Student: What is the starting design, and how does it sit on its target?

The target is a BLUF domain-containing protein from an unclassified Oleiphilus: MTETANLYVSQALTDFTVEELEALQQISYSNNLVLEISGYLYFENHRFFQYLEGEDSVVHQAFERIKKDPRHKIIGVLEQQDIVRRFPDWSIKWLQSSIFANLNLEKLLIDHLSIMSNFKNDGPDFSGSAFQIVDTLSKHQIQLS

The design is a 94-residue minibinder: PTIKEQLQALLAQLNASTPLDILASVAVLAGAELDPDVLELLDDVQEADEEYLKVYEEKKAAGGDKKKQKEAEKKFRKIKKDVRKSIRKYLRKQ

Structure prediction before any mutation:
């Protein structure tokens, strides 16, 4: 049984209130705990960044549900197969601030993935660098806990 | 490998790397230690990465305009030159 990491960026199509974000967090936590999905979710300037990891089929099904949510539109996706979990203790933790205090790495990934969608087969492949950045973020989760 | 050795290797590979590749490598180093000089390098490389994205968008908007494409490539070379300068600045402080 192998595991997959999915990293996506999306554009919010509605204005999320604090109450709506809290409701999303509660539902996501409950679902991801049962499904053994780990990772985290970040929201800034009407854009979502989410890293999720888990069993291959479970992650695929979760991402299909995420894509169908009409409150946002996926603008960039990267996947990595045969992973070792990076956030095993987080059942999709919702963060309002970057994990890496001195540099907003999530914003950098958001910006890059947003641009990658415009360059199909024509642009540089950021997937390796993107997951190196996620590795760095995962090392800093311990310092935040 | 040490931070110095890794940054020297990045200098050798800089022409084949994007600023995001460099930023990822430096972020891995910063994750190990929060040294003020590494943090300064991170700031410099982040600024270069932001400029790279702007130039990349300009290049795509230029389409088949060969003059604008050449101007974008010149800007990419300047951005890489600035990153090289920032890495060398850090190395001199060590």
């Amino acid at each position: 049984m192998t595991e997959t990491a999915n990293l996506y960026v999306s554009q919010a199509l509605t204005d999320f209130t604090v109450e709506e974000l809290e409701a999303l967090q509660q539902i996501s936590y409950s679902n991801n705990l049962v499904l053994e999905i780990s990772g985290y979710l970040y929201f800034e300037n009407h854009r979502f960044f989410q890293y999720l990891e888990g069993e291959d089929s479970v992650v695929h099904q979760a991402f299909e549900r995420i894509k169908k949510d009409p409150r946002h539109k996926i603008i960039g996706v990267l996947e990595q197969q045969d992973i070792v979990r990076r956030f095993p203790d987080w059942s999709i933790k919702w963060l309002q601030s970057s994990i890496f205090a001195n540099l907003n790495l999530e914003k950098l990934l958001i910006d890059h993935l947003s641009i990658m969608s415009n360059f199909k087969n024509d642009g540089p492949d950021f997937s390796g660098s993107a997951f190196q950045i996620v590795d760095t973020l995962s090392k800093h989760q311990i310092q935040l806990s | 490998p040490t931070i110095k050795e890794q940054l020297q290797a990045l200098l050798a590979q800089l022409n084949a790397s994007t600023p995001l590749d460099i930023l990822a490598s430096v972020a891995v180093l910063a994750g190990a230690e929060l040294d003020p000089d590494v943090l300064e390098l991170l700031d410099d490389v982040q600024e270069a990465d932001e400029e790279y994205l702007k130039v990349y968008e300009e290049k795509k908007a230029a389409g088949g305009d060969k003059k604008k494409q050449k101007e974008a490539e010149k800007k990419f070379r300047k951005i890489k030159k600035d990153v090289r300068k920032s890495i060398r600045k850090y190395l001199r402080k060590q």

Tutor: Its second and third helices lie against a mostly helical patch near the target's C-terminus. From helix 2, Leu20 nestles among the target's His112, Phe126, Ser129 and Ile133, and Asp21 hydrogen-bonds to Ser129. From helix 3, Asp49 hydrogen-bonds to the target's His112, Leu53 rests on His112 and Ile115, and Tyr56 reaches Phe119 and Pro124. Throughout, residues numbered 100 or above are the target's, and lower numbers are the binder's.

All structures and outcomes here are computed predictions, untested by experiment. Each variant is built on and compared with the baseline, the best design so far.

Student: What happens to binding in the Leu53 to Gln variant?

Tutor: It likely goes down. Leucine covers the target's His112 and Ile115, whereas with glutamine the binder has no reliable placement. A polar amide is probably a poor partner for that largely nonpolar surface.

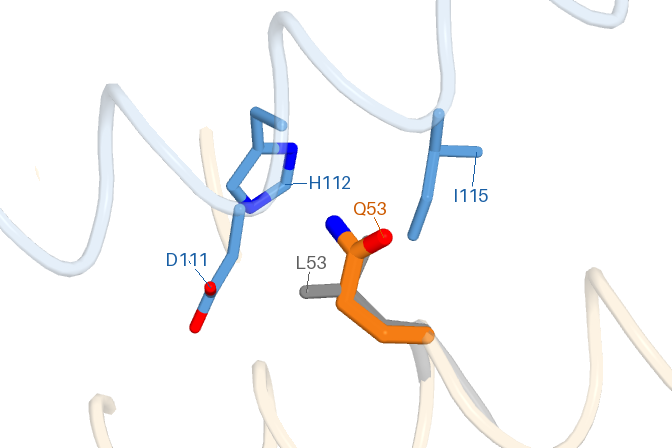
Leu53 to Gln, overlaid on the baseline pose near the target's Asp111, His112 and Ile115, with the old side chain gray, the new one orange and target residues blue. These views use one predicted model apiece and draw its polar contacts as dashes; a bond that most other predictions lack is treated as absent in the text.

Student: Where does Leu20 to Lys belong: stronger binder, weaker binder, or no change?

Tutor: Weaker binder, by prediction. Leu20 sits among the target's His112, Phe126, Ser129 and Ile133, and with lysine the docking becomes uncertain. Burying a charge beside Phe126 and Ile133 would presumably cost too much.

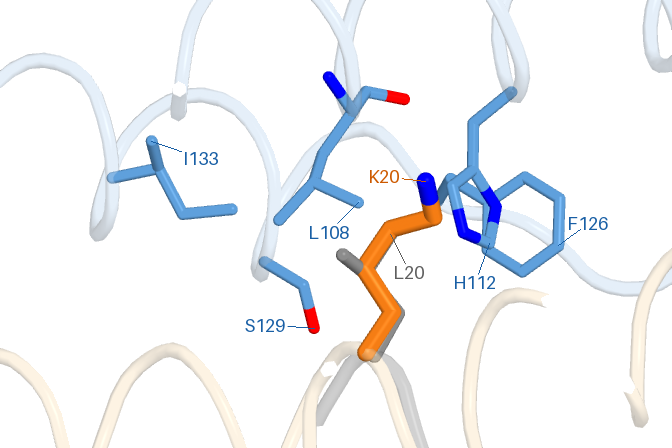
Leu20 to Lys, overlaid on the baseline pose among the target's Leu108, His112, Phe126, Ser129 and Ile133.

Student: How does Val26 to Ile stack up against the baseline?

Tutor: Ahead of it in predicted binding, so it becomes the new baseline. Neither side chain keeps consistent contact with the target. Elsewhere, Leu20 gains the target's Leu108, Ala27 gains Phe100, and Lys60 gains Asn118. The extra carbon may adjust how helix 2 sits within the binder, an indirect effect.

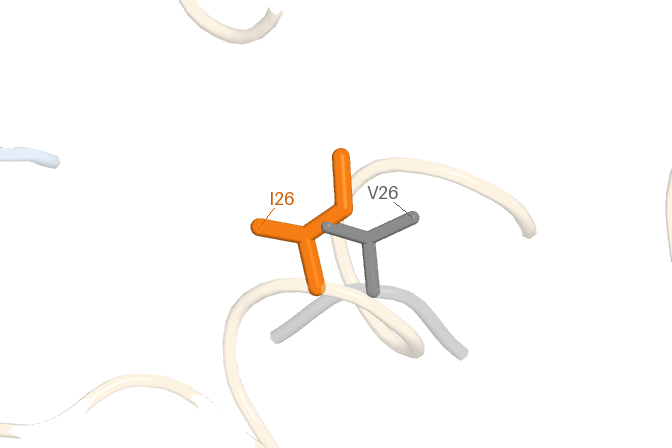
Val26 to Ile, with no target residue near enough to draw.

Student: If the binder carried Glu57 to Gln, would binding get stronger?

Tutor: No, it is expected to weaken. Glutamine keeps glutamate's contact with the target's Ile115 and adds Phe119, but Lys60 loses Asn118, including a hydrogen bond to its backbone. Perhaps the negative charge, a helical turn from Lys60, helps hold that lysine in position.

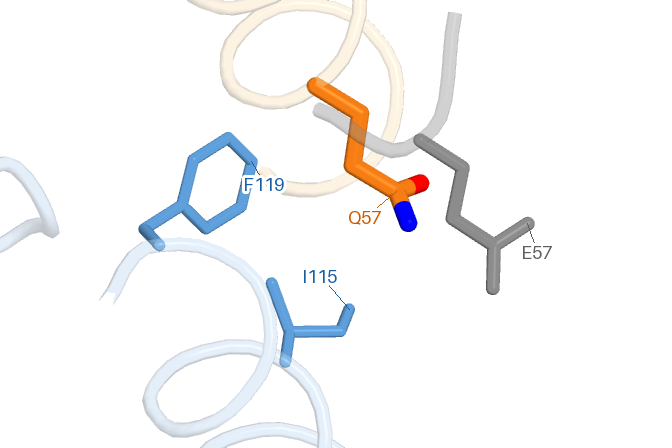
Glu57 to Gln beside the target's Ile115 and Phe119.

Student: Is binding lower or higher after Asp49 to Pro?

Tutor: Lower, in the prediction. Proline still touches the target's His112 but cannot make aspartate's hydrogen bond, and it tends to distort helices. The binder shifts: Ala24 and Leu53 find new contacts, while Leu20 loses the target's Leu108, Ser129 and Ile133. The missing bond and helix strain could both contribute.

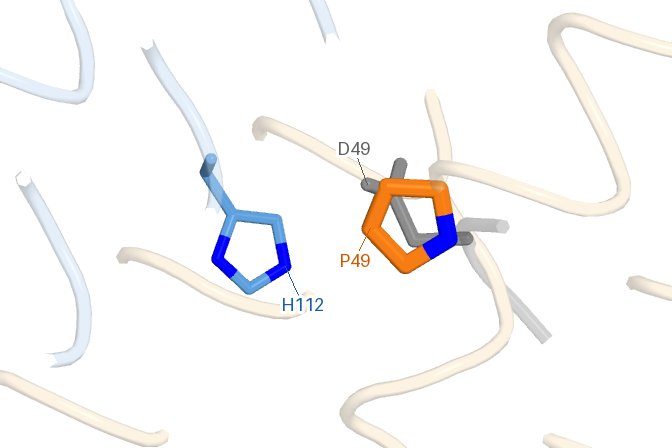
Asp49 to Pro at the target's His112, with the old binder overlaid on the new pose.

Student: What does Leu53 to Tyr do to binding?

Tutor: It likely goes down. In this baseline, leucine contacts the target's His112, Ile115 and Phe126. Tyrosine keeps those and reaches Pro124, and new contacts form elsewhere, but Tyr56 and Glu57 lose Ile115, and Ala27 loses Phe100. The ring seems to make room for itself at its neighbors' expense.

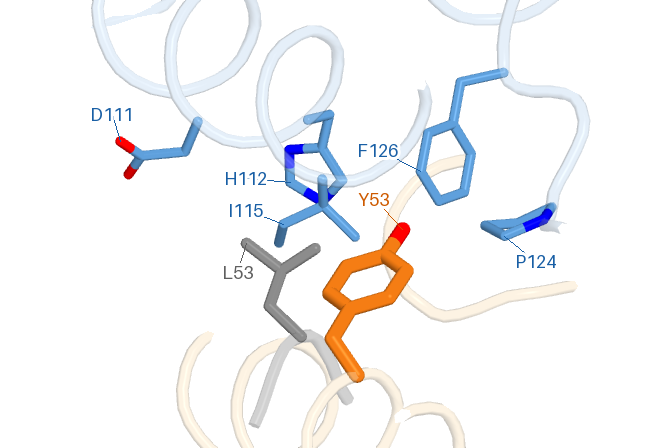
Leu53 to Tyr among the target's Asp111, His112, Ile115, Pro124 and Phe126.

Student: Stronger, weaker or unchanged with Ala24 to Asp?

Tutor: Much weaker, as modelled. Alanine's methyl group lies against the target's Ile133, and with aspartate no trustworthy arrangement emerges. This close approach between helices probably has neither room for a carboxylate nor enough water to accommodate its charge.

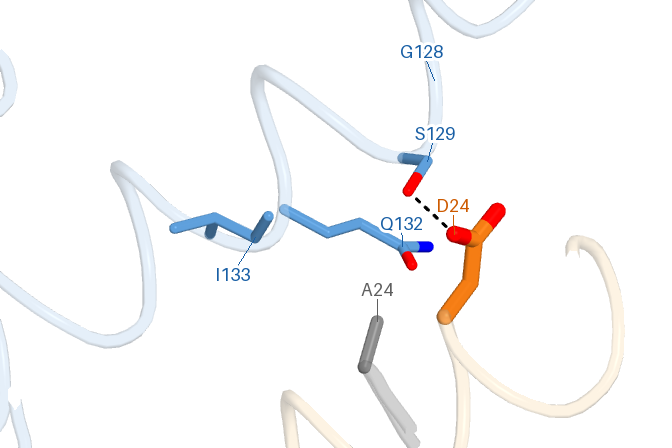
Ala24 to Asp near the target's Gly128, Ser129, Gln132 and Ile133.

Student: How does Asp21 to Gly compare with the baseline?

Tutor: Far behind it in predicted binding. Glycine has no side chain to hydrogen-bond with the target's Ser129, and the binder's position becomes doubtful. That bond may help align helix 2, though glycine could also loosen the helix itself.

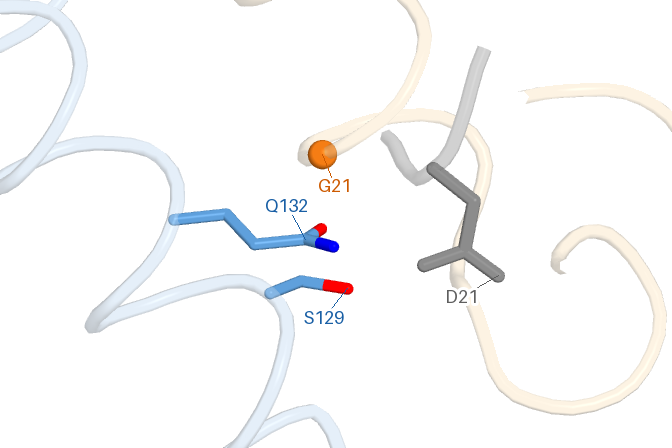
Asp21 to Gly beside the target's Ser129 and Gln132.

Student: Would Leu53 to Asn strengthen binding?

Tutor: No, it is predicted to weaken sharply. Leucine's fit against the target's His112, Ile115 and Phe126 gives way to an unresolved binding mode. Asparagine is close in size but polar, and less suited to helices. Together with glutamine and tyrosine, it suggests that this site needs both nonpolar character and moderate size.

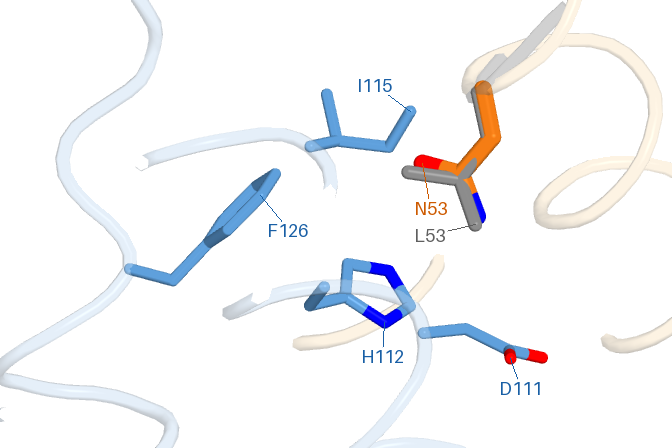
Asp21's neighbor helix carries the Leu53 to Asn mutation, overlaid on the baseline pose near the target's Asp111, His112, Ile115 and Phe126.

Student: Does Asp21 to Leu leave binding lower or higher?

Tutor: Much lower, by prediction. The hydrogen bond to the target's Ser129 is again impossible, and the complex has no dependable geometry. Leucine favors helices, so glycine's flexibility is unlikely to be the whole story here. The missing carboxylate would explain both results.

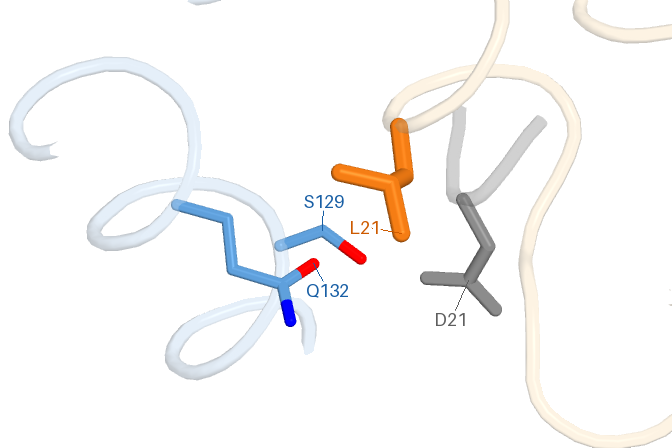
Asp21 to Leu beside the target's Ser129 and Gln132.

Student: What happens to binding with Tyr56 to Gln?

Tutor: It likely falls a long way. Tyrosine spreads across the target's Ile115, Phe119 and Pro124, while the glutamine variant cannot be placed with any certainty. A slim, polar side chain probably cannot cover that surface as a flat ring does.

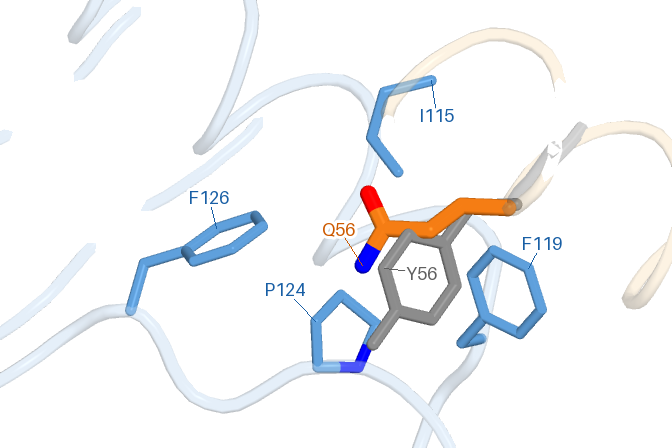
Tyr56 to Gln, overlaid on the baseline pose near the target's Ile115, Phe119, Pro124 and Phe126.

Student: Which bin does Asp35 to Thr fall into: stronger, weaker or no change?

Tutor: Much stronger, as computed, and it joins Ile26 in the baseline. Position 35 lies in a loop, without lasting target contact before or after. The only contact change is that Leu20 loses the target's Leu108, so the contacts do not explain the gain.

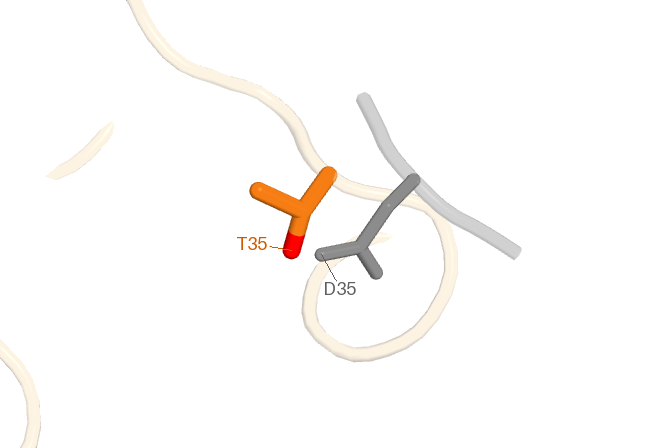
Asp35 to Thr, with no target residue within drawing range.

Student: Where does Asp21 to His stand against the baseline?

Tutor: Far behind on predicted binding. Histidine hydrogen-bonds to the target's Gln132 instead of Ser129. Meanwhile, Val28 gains the target's Thr136 and Leu23 loses Leu108. Apparently not just any hydrogen bond will do: glycine, leucine and histidine all give up the short, acidic link to Ser129.

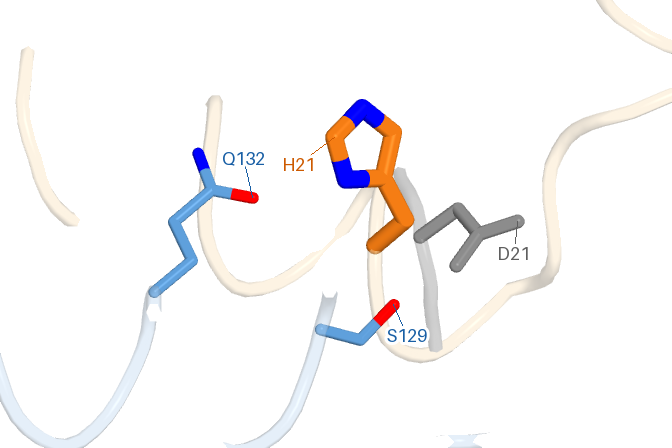
Asp21 to His beside the target's Ser129 and Gln132.

Student: If the binder carried Leu34 to Trp, would it bind more tightly?

Tutor: No, it is expected to bind far more weakly. This loop leucine touches the target's Phe100, and tryptophan adds Leu103, but the binder moves. Leu20 loses the target's His112 and Ser129, Leu23 takes up those contacts along with Phe126, and Ala24 loses Gln132. The bulky ring seems to push helix 2 out of register.

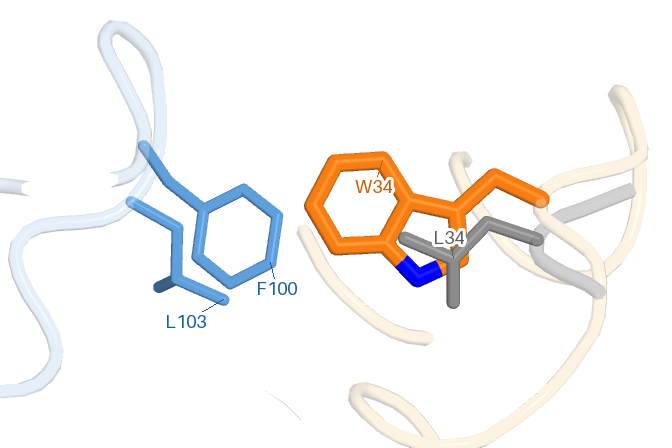
Leu34 to Trp near the target's Phe100 and Leu103, with the old binder overlaid on the new pose.

Student: Is binding lower or higher after Leu42 to Ile?

Tutor: Neither; it is predicted to be essentially the same, and the baseline keeps leucine. Leu42, on helix 3, only grazes the target's Leu103. Isoleucine brushes Asn102 as well, and Ala27 gains Leu105. So peripheral a position probably cares little which isomer it carries.

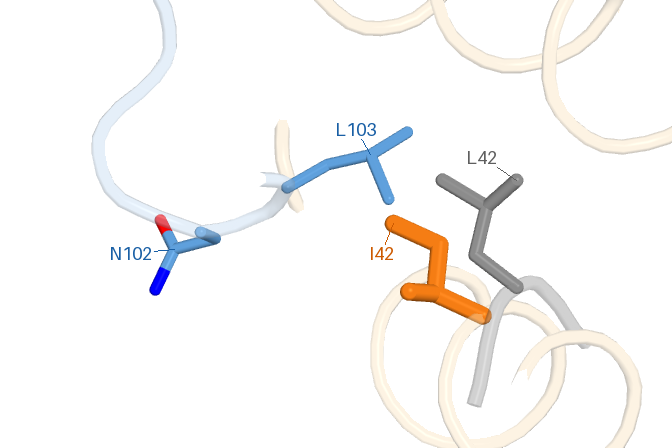
Leu42 to Ile near the target's Asn102 and Leu103.

Student: How does binding respond to Tyr56 to Lys?

Tutor: It likely drops steeply. The ring lying on the target's Ile115, Phe119 and Pro124 is gone, and the docking is again unreliable. Lysine has a hydrocarbon stem but, like glutamine, ends in a polar group and lacks the broad face this patch appears to need.

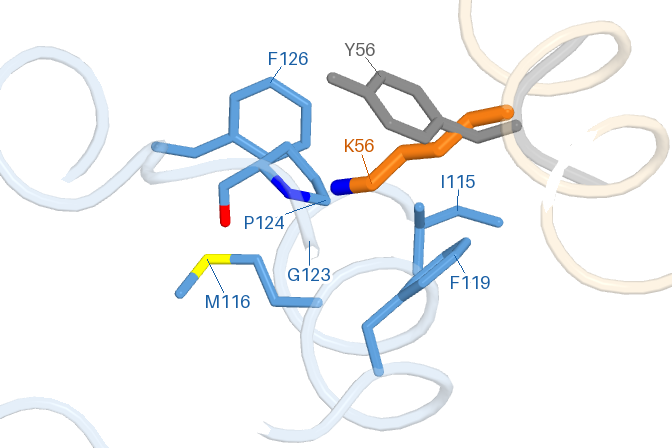
Tyr56 to Lys, overlaid on the baseline pose near the target's Ile115, Phe119, Pro124 and Phe126.

Student: Is Leu20 to Phe a stronger binder, a weaker one, or no different?

Tutor: A stronger binder, by prediction, and it is carried forward. Leucine in this baseline contacts the target's His112, Phe126 and Ser129; phenylalanine keeps those and extends to Ala130 and Ile133. Ala27 also gains the target's Leu105 and Thr136, and Ala30 gains Phe100. The pocket that disfavors lysine seems to have room for a larger nonpolar group.

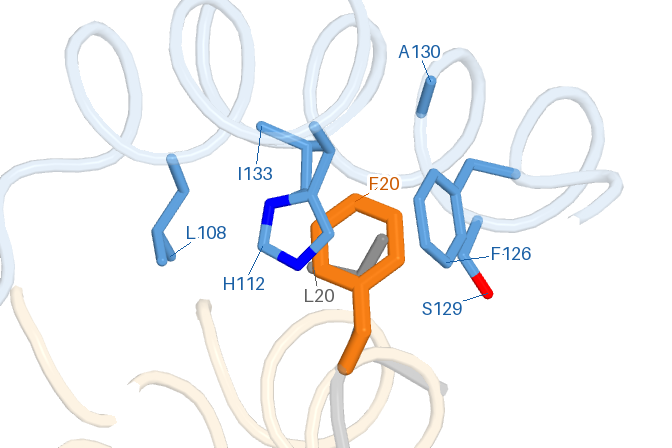
Leu20 to Phe among the target's Leu108, His112, Phe126, Ser129, Ala130 and Ile133.

Student: How does Val28 to Ser measure up to the baseline?

Tutor: Behind it in modelled binding. Valine skims the target's Thr136, and serine makes only glancing contact with Gln132 and Thr136. Neighboring Ala27 loses Thr136, so the smaller, polar residue may leave this stretch of helix 2 less snugly seated.

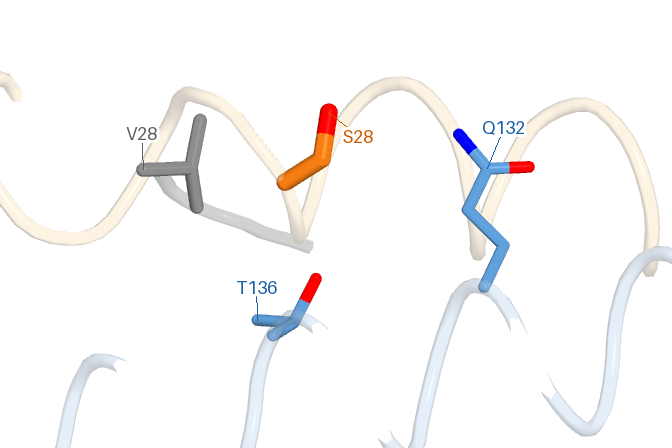
Val28 to Ser near the target's Gln132 and Thr136.

Student: Would Leu34 to Asn make binding stronger?

Tutor: No, predicted binding stays about the same, so leucine remains. Here it rests against the target's Asn102, while asparagine hydrogen-bonds to that residue, plausibly an even trade. Given the tryptophan result, size seems to matter more than polarity in this loop.

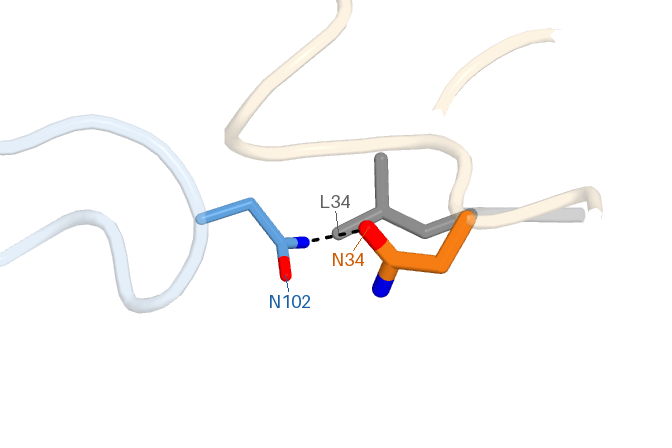
Leu34 to Asn beside the target's Asn102.

Student: Which design is best overall?

Tutor: The one combining Val26 to Ile, Asp35 to Thr and Leu20 to Phe. Its predicted binding is far better than the starting design's, and its interface is modelled with confidence.

Its sequence is: PTIKEQLQALLAQLNASTPFDILASIAVLAGAELTPDVLELLDDVQEADEEYLKVYEEKKAAGGDKKKQKEAEKKFRKIKKDVRKSIRKYLRKQ

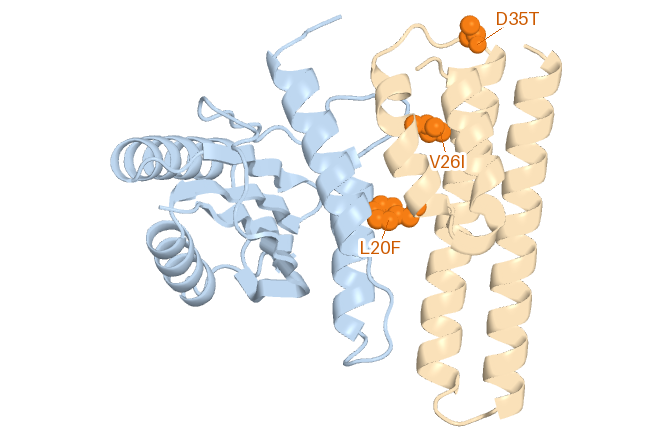
The final complex, with the target pale blue, the binder pale orange, and the side chains that differ from the start as orange spheres.

Student: So what does this target want from a binder?

Tutor: The predictions favor nonpolar anchors on both helices, supported by well-placed hydrogen bonds. On helix 2, that means phenylalanine at 20, filling the pocket between the target's His112, Phe126 and Ile133; aspartate at 21, bonding to Ser129; and a small alanine at 24, against Ile133. On helix 3, it means aspartate at 49 for the target's His112, leucine at 53 for His112, Ile115 and Phe126, and tyrosine at 56 across Ile115, Phe119 and Pro124. Glu57 seems to support Lys60's bond to the target's Asn118 backbone.

They also favor isoleucine at 26 and threonine at 35, although neither holds the target directly. Position 42 tolerates isoleucine, and 34 tolerates asparagine.

They argue against charged or strongly polar replacements at 20, 24, 53 and 56, serine at 28, proline at 49, and giving up the acids at 21 and 57. Added bulk is favored at 20 but not at 34 or 53, where large rings gain local contacts while disturbing others.